Target, a DUF6922 domain-containing protein from the Parcubacteria group: MQKLPQIFKSILWAHDFDKCDPEKMKKTIIIQALSYGTLDHWNWIRSFYGDAEITNILSSVPMTEIRSKTRALIETIFNFNDWNYAPRGSK

Starting design, a 66-residue minibinder: NNMTGLEQLKAMTAEELANNILDAQGDRVSEKGIDILIRTLQKRGVEVDFEELKSAILKALKKRRQ

Predicted starting complex, target first:
């Protein structure tokens, strides 16, 4: 089992970091990195998961999971514009 | 407004882009992370000089850390 770099400990505060499996927790790790992480977190998830998987995950969550001031960077870095506009918690 | 993120970033000066990056990232970035970001933005089509943007980012970081 490959372990996450220690820089991820601070953005996975709701989890037992020593038990975080990057293969099994892909969605959580990617969203936490893009929502709360630094460029170092972003560079790691790009290297580990690849841009295609990151954009697949991004399209599956409400756009409001990502801060508005961060979206232009995400769109540019990941060549992504397929935001999910559904309100969070919508029925 | 239907401007893409790329269009928004291309419209910025180096100083505006530096502040946009730090607003999104905070002041906990490494120099290596900054270098990779600038090269990524250039590859995506943001027409910015590497040294000009890096200088703008480091200057803005110093100001925010005061």
């Amino acid at each position: 089992m490959q372990k996450l770099p220690q820089i991820f400990k601070s953005i996975l505060w709701a989890h037992d970091f020593d038990k975080c499996d990057p293969e099994k927790m892909k969605k959580t790790i990617i969203i936490q990195a893009l929502s709360y992480g630094t460029l170092d977190h972003w560079n790691w998830i790009r290297s580990f998961y690849g841009d295609a998987e990151i954009t697949n995950i991004l399209s599956s969550v409400p756009m409001t999971e990502i801060r508005s001031k961060t979206r232009a960077l995400i769109e540019t870095i990941f060549n992504f514009n397929d935001w999910n506009y559904a309100p969070r918690g919508s029925k | 407004n239907n401007m893409t993120g790329l269009e928004q970033l291309k419209a910025m000066t180096a100083e505006e882009l530096a502040n946009n990056i730090l607003d999104a990232q905070g002041d906990r970035v490494s120099e290596k992370g900054i270098d990779i970001l600038i090269r990524t933005l250039q590859k995506r089509g943001v027409e910015v000089d590497f040294e000009e943007l890096k200088s703008a980012i480091l200057k803005a970081l110093k100001k925010r850390r005061q």

The site was a largely helical surface of the target, with hydrophobic Leu39, Trp42, Leu73 and Ile77 bordered by polar residues such as Asp40, Arg46, Arg67, Lys69 and Thr76. The binder met it with three helices and the loop between the second and third. All structures and binding outcomes here were computed, and none was measured. Each variant was compared with its parent, the best design up to that point.

## Variant 1

L6R + V29I + L41M gave a predicted loss. The binder's Arg6 kept the backbone hydrogen bond to target Thr76 and added a bond to Asn79, while Ile29 still lay against target Leu39. However, Met41 gave up leucine's contact with Thr76, and the binder's Gly5 lost its bond to that residue. A looser hold on Thr76 may have outweighed the new bond.

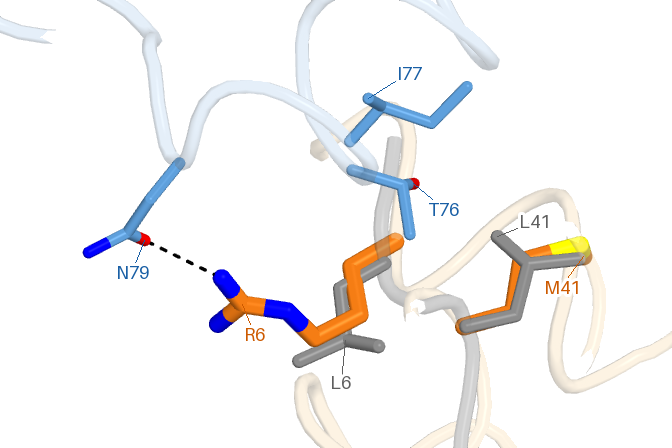
L6R and L41M near target Thr76, Ile77 and Asn79, with old side chains gray, new ones orange and target residues blue. Here and below, any dashes link polar atoms that lie close in one sampled model; a bond that most other predictions lack is treated as absent in the text.

## Variant 2

N1Q + A14P + G33A left predicted affinity essentially unchanged, and the parent stayed. Binder positions 1 and 14 made no steady target contact before or after. In helix 3, alanine's methyl group turned a glancing approach to target Leu39 and Asp40 into packing, without evident benefit.

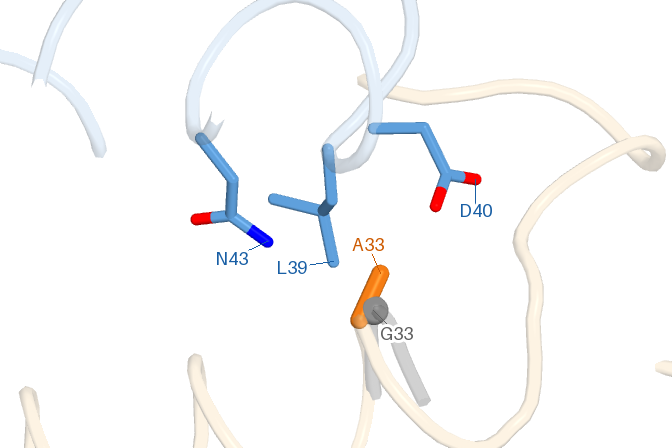
G33A with target Leu39, Asp40 and Asn43.

## Variant 3

L9M + A24L + R28D was disfavored by the calculation. The binder's Leu24 reached target Lys69, Thr70 and Leu73 but lost alanine's backbone hydrogen bond to Arg67. Met9 dropped target Ala72, and Asp28 remained marginal. The binder's Ile21 and Gln25 also lost target Leu73 and Trp42, respectively, so the longer leucine may have nudged helix 2 out of place.

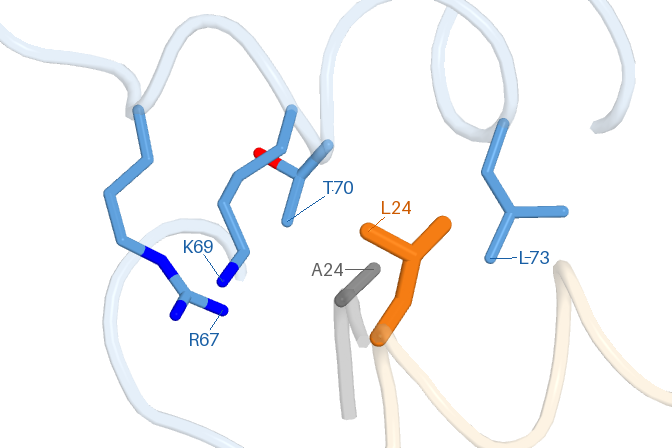
A24L with target Arg67, Lys69, Thr70 and Leu73.

## Variant 4

G5M + N20E + R28Y produced a large predicted loss, with no reliable placement of the binder. Its Asn20 and Arg28 had only grazed the target, whereas Gly5 had made backbone hydrogen bonds to target Glu75 and Thr76. Methionine might obstruct so close an approach, though its effect was not isolated.

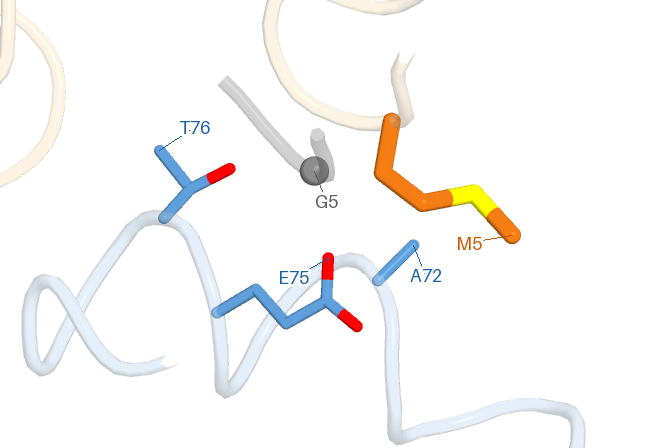
G5M with target Ala72, Glu75 and Thr76.

## Variant 5

For Q8P + L41R, predicted affinity was far lower, and the binding mode became uncertain. Proline lacks a backbone NH and could have distorted helix 1 near target Ala72. Arginine put a charge where the binder's Leu41 had rested against target Thr76. Either could have been responsible.

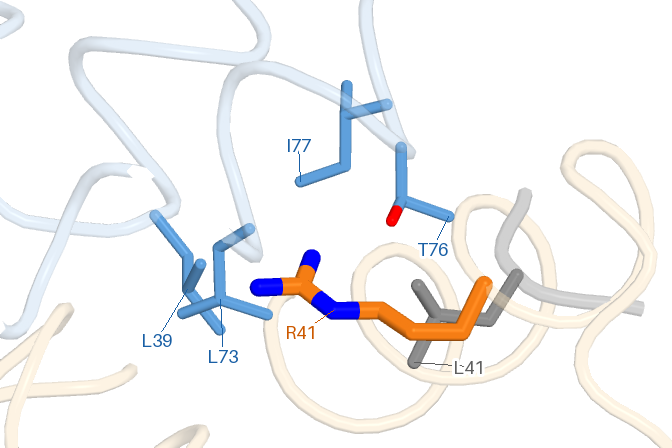
L41R laid onto the parent's pose, with target Leu39, Leu73, Thr76 and Ile77.

## Variant 6

L9F + I36E + L37M was neutral in the calculation and was not kept. The binder's Phe9 still covered target Ala72, Leu73 and Thr76, Met37 still met target Leu39 and Ile77, and Glu36 added a hydrogen bond to target Asn43. Contact with Leu73 shifted from the binder's Ile21 to its Ala24 and Gln25. Positions 9 and 37 apparently accepted other hydrophobic shapes.

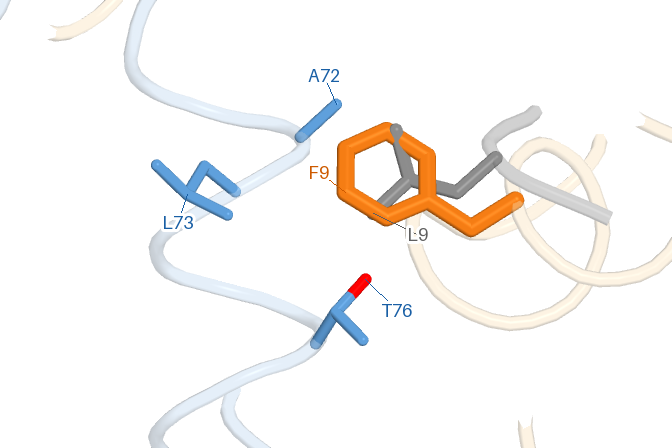
L9F with target Ala72, Leu73 and Thr76.

## Variant 7

R28K + R44W was strongly disfavored by the calculation, and no dependable complex emerged. The binder's Arg28 had been peripheral, but Arg44 had lain along target Thr76 and Ile77, bonded to their backbone and formed a salt bridge with Asp51. Tryptophan would relieve the like-charge approach to target Arg46, yet could not reproduce that network, making it the likelier cause.

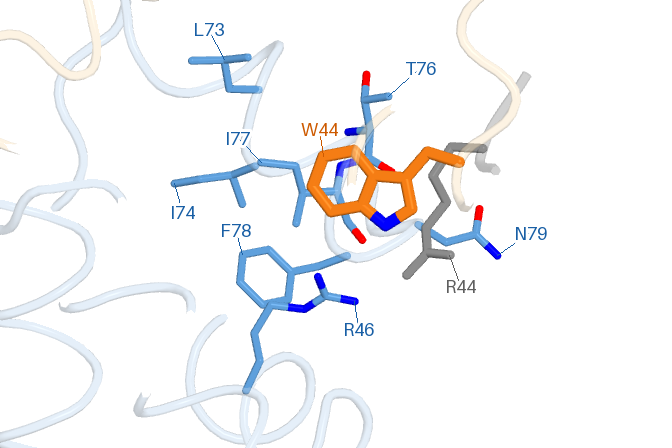
R44W laid onto the parent's pose, with target Arg46, Thr76, Ile77 and Asn79.

## Variant 8

T4S + V29F + K54Y lowered predicted affinity. The binder's Ser4 only brushed target Glu75, as threonine had, and position 54 stayed clear of the target. The visible change was in the loop, where Phe29 lost valine's contact with target Leu39, perhaps because the ring was too large to take its place.

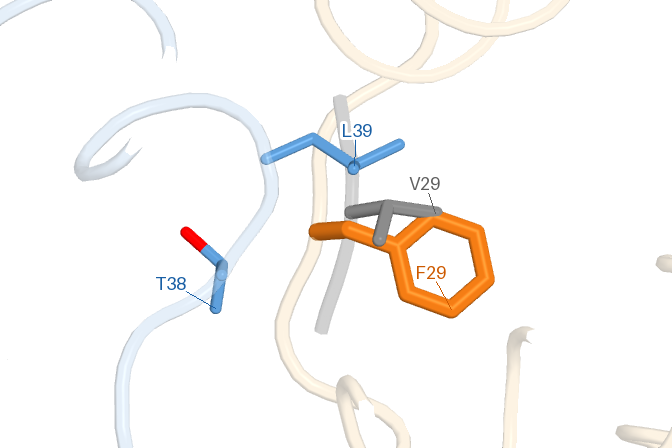
V29F with target Thr38 and Leu39.

## Variant 9

L6I + I21L + D23Y brought a large predicted loss and left the binder's placement unresolved. Its Leu6 had made a backbone bond to target Thr76, Ile21 had contacted target Leu73, and Asp23 had skirted target Arg67 and Lys69. Altered branching or removal of an acid near those basic residues might have mattered, but the contacts did not settle it.

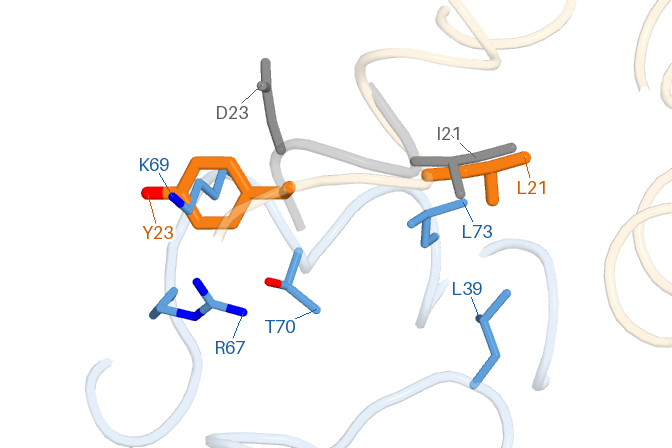
D23Y and I21L laid onto the parent's pose, with target Arg67, Lys69 and Leu73.

## Variant 10

With T4M + V29M + I36L + R44Q, predicted affinity fell sharply, and the complex could not be modelled with confidence. The binder's Thr4 had been marginal, while Val29 and Ile36 had met target Leu39 and Asn43, respectively. Glutamine, shorter than Arg44 and uncharged, could not keep the salt bridge to target Asp51. As in variant 7, replacing this arginine was a plausible but unproven cause.

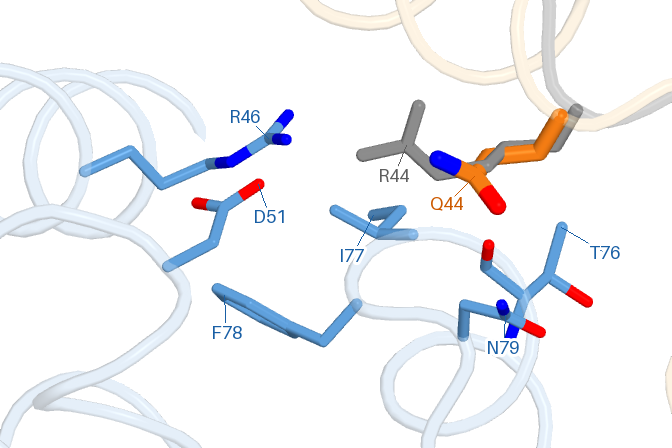
R44Q with target Arg46, Asp51, Thr76 and Ile77.

## Variant 11

The calculation heavily disfavored I21Y + A24M + G33Q and found no convincing binding mode. All three substitutions added bulk close to the target: binder position 21 at Leu73, position 24 at Arg67 and Thr70, and position 33 near Leu39 and Asp40. Crowding was a reasonable explanation.

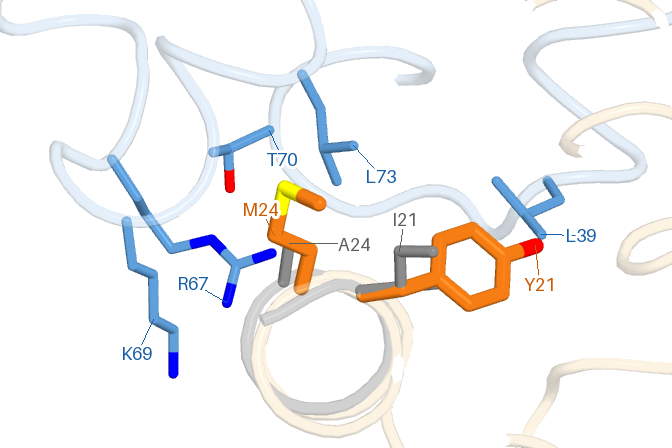
A24M and I21Y laid onto the parent's pose, with target Arg67, Thr70 and Leu73.

## Variant 12

N20H + Q25M gave a predicted gain and became the parent. The binder's His20 settled against target Leu73, which asparagine had only grazed. Met25 kept glutamine's contacts with target Thr38, Leu39 and Trp42, but not its hydrogen bond to the Leu39 backbone. Better cover of hydrophobic surface may have offset that loss and the loss of binder Gly5's bond to target Thr76.

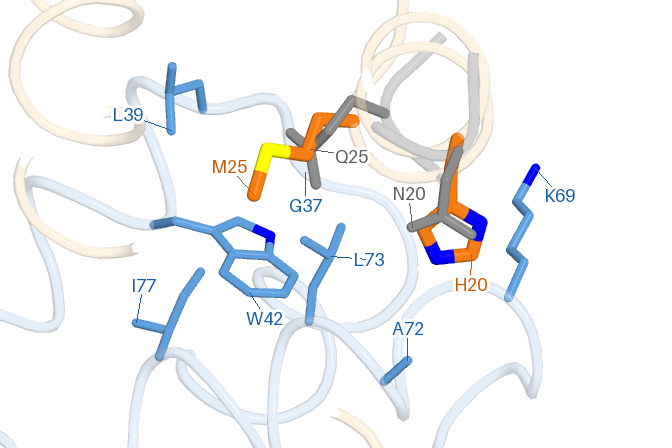
Q25M and N20H with target Leu39, Trp42 and Leu73.

## Variant 13

T4L + M25Y + S30R caused a large predicted loss, leaving no trustworthy pose. The binder's Thr4 had sat at the periphery. Tyrosine may have been too bulky for Met25's place against target Thr38, Leu39 and Trp42. Arginine might seem a good partner for target Asp40, but its length may not have suited a spot where the binder's short Ser30 already made a hydrogen bond.

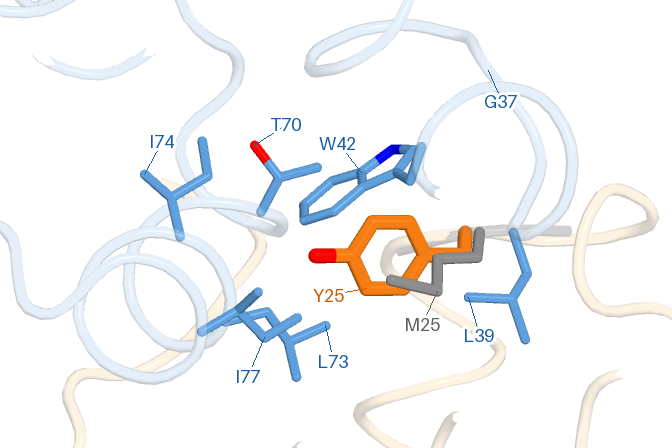
M25Y laid onto the parent's pose, with target Gly37, Leu39 and Trp42.

## Variant 14

N2P + Q8I + G26D + R39D was favored by the calculation and carried forward. Where glycine had made no steady contact, the binder's Asp26 formed salt bridges with target Arg67 and Lys69. Ile8 closed onto target Ala72, while the binder's Pro2 and Asp39 stayed out of contact. The binder's Gly5 regained its bond to target Thr76 and Arg28 bonded to the backbone of target Tyr36, although His20 left Leu73. Charge pairing was an attractive explanation, but the credit belonged to the set.

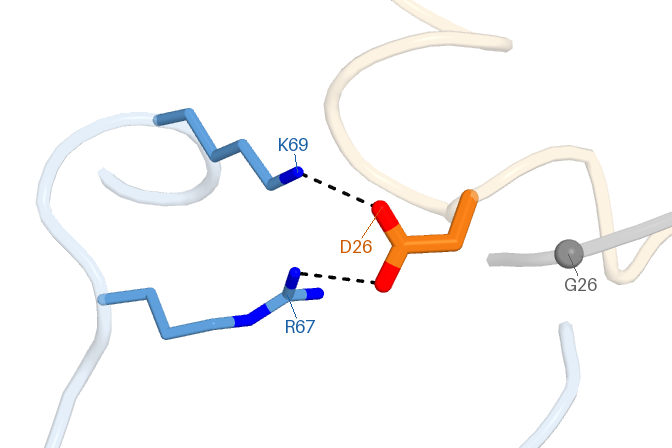
G26D with target Arg67 and Lys69.

## Variant 15

A24V + M25Q + T40I raised predicted affinity and became the parent. The binder's Val24 added target Trp42 and Leu73 to its Thr70 contact and, unlike the earlier leucine, kept the backbone bond to Arg67. Gln25 recovered its bond to the backbone of target Leu39 but left Trp42. The binder's Ile40 stayed against target Ile77, giving up threonine's bond to Arg46. Its Leu9, Ile21 and Val29 each lost some packing, so the gain may have reflected a better local fit around the compact valine.

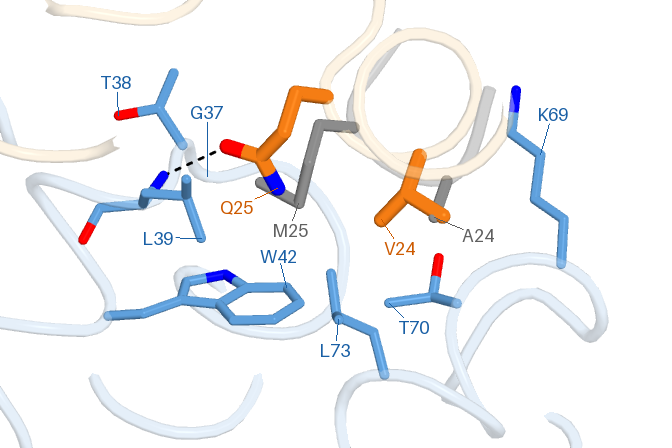
A24V and M25Q with target Leu39, Trp42, Thr70 and Leu73.

## Variant 16

L6R + Q25S resulted in a large predicted loss. The binder's Arg6 again bonded to target Asn79. Ser25, however, retained only a slight touch on target Thr38 and Leu39 and lost the hydrogen bond, and the binder's Arg28 lost a bond to the backbone of target Gly37. Contacts gained elsewhere, including a restored salt bridge between binder Arg44 and target Asp51, evidently did not compensate.

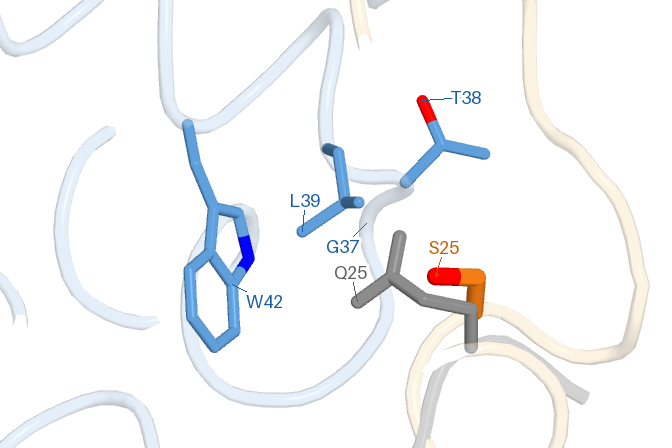
Q25S with target Gly37, Thr38, Leu39 and Trp42.

## Variant 17

For G5S + Q25S + D26G + R28K, predicted affinity was lower. Here the binder's Ser25 kept glutamine's contacts, so serine did not inevitably break them. Gly26 forfeited the salt bridges to target Arg67 and Lys69, and Lys28 lost arginine's bonds to the backbone of target Tyr36 and Gly37. Ser5 bonded to target Glu75, but binder positions 5 and 6 both lost their backbone bonds to Thr76. Weaker anchoring of both the loop and helix 1 probably outweighed new packing elsewhere.

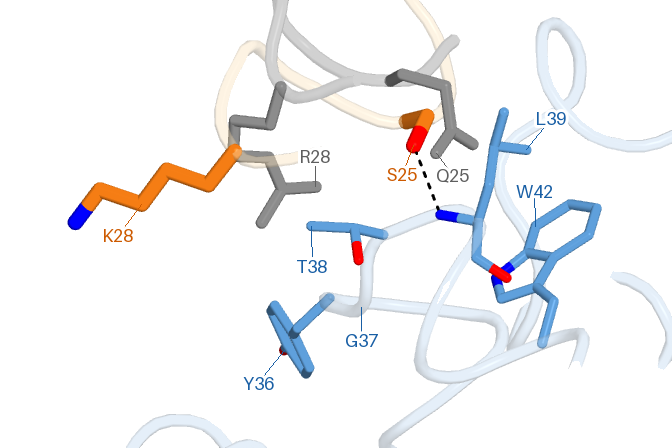
Q25S and R28K with target Tyr36, Gly37, Thr38 and Leu39.

## What the target wants

The best design was variant 15: NPMTGLEILKAMTAEELANHILDVQDDRVSEKGIDILIDILQKRGVEVDFEELKSAILKALKKRRQ

It carried N2P + Q8I + N20H + A24V + G26D + R39D + T40I, with a confidently modelled interface and far higher predicted affinity than the start.

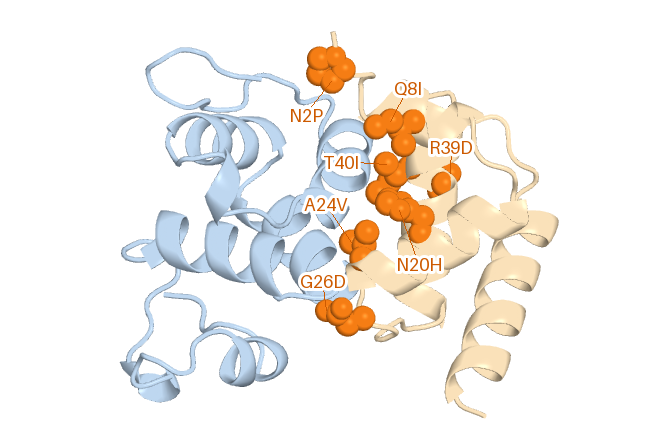
The final complex, with the target pale blue, the binder pale orange and side chains differing from the start as orange spheres.

The predictions favored hydrophobic cover of target Leu39, Trp42, Ala72, Leu73, Thr76 and Ile77, supplied by the binder's Ile8, Leu9, Val24, Leu37, Ile40 and Leu41. A small branched side chain suited binder position 24, and position 25 accommodated glutamine or methionine against target Thr38 and Leu39.

Around that patch, the favored design placed an acid at binder position 26 beside target Arg67 and Lys69, Arg28 against the backbone of target Tyr36 and Gly37, and Ser30 at target Asp40. The binder's Gly5, Leu6 and Arg44 all hydrogen-bonded to target Thr76.

The calculations disfavored variants with bulky side chains at binder positions 5, 24, 29 or 33, tyrosine or serine at 25, arginine at 6, proline in helix 1, or replacements for Ser30, Leu41 or Arg44. Because substitutions always came in groups, these preferences remained inferences about individual positions.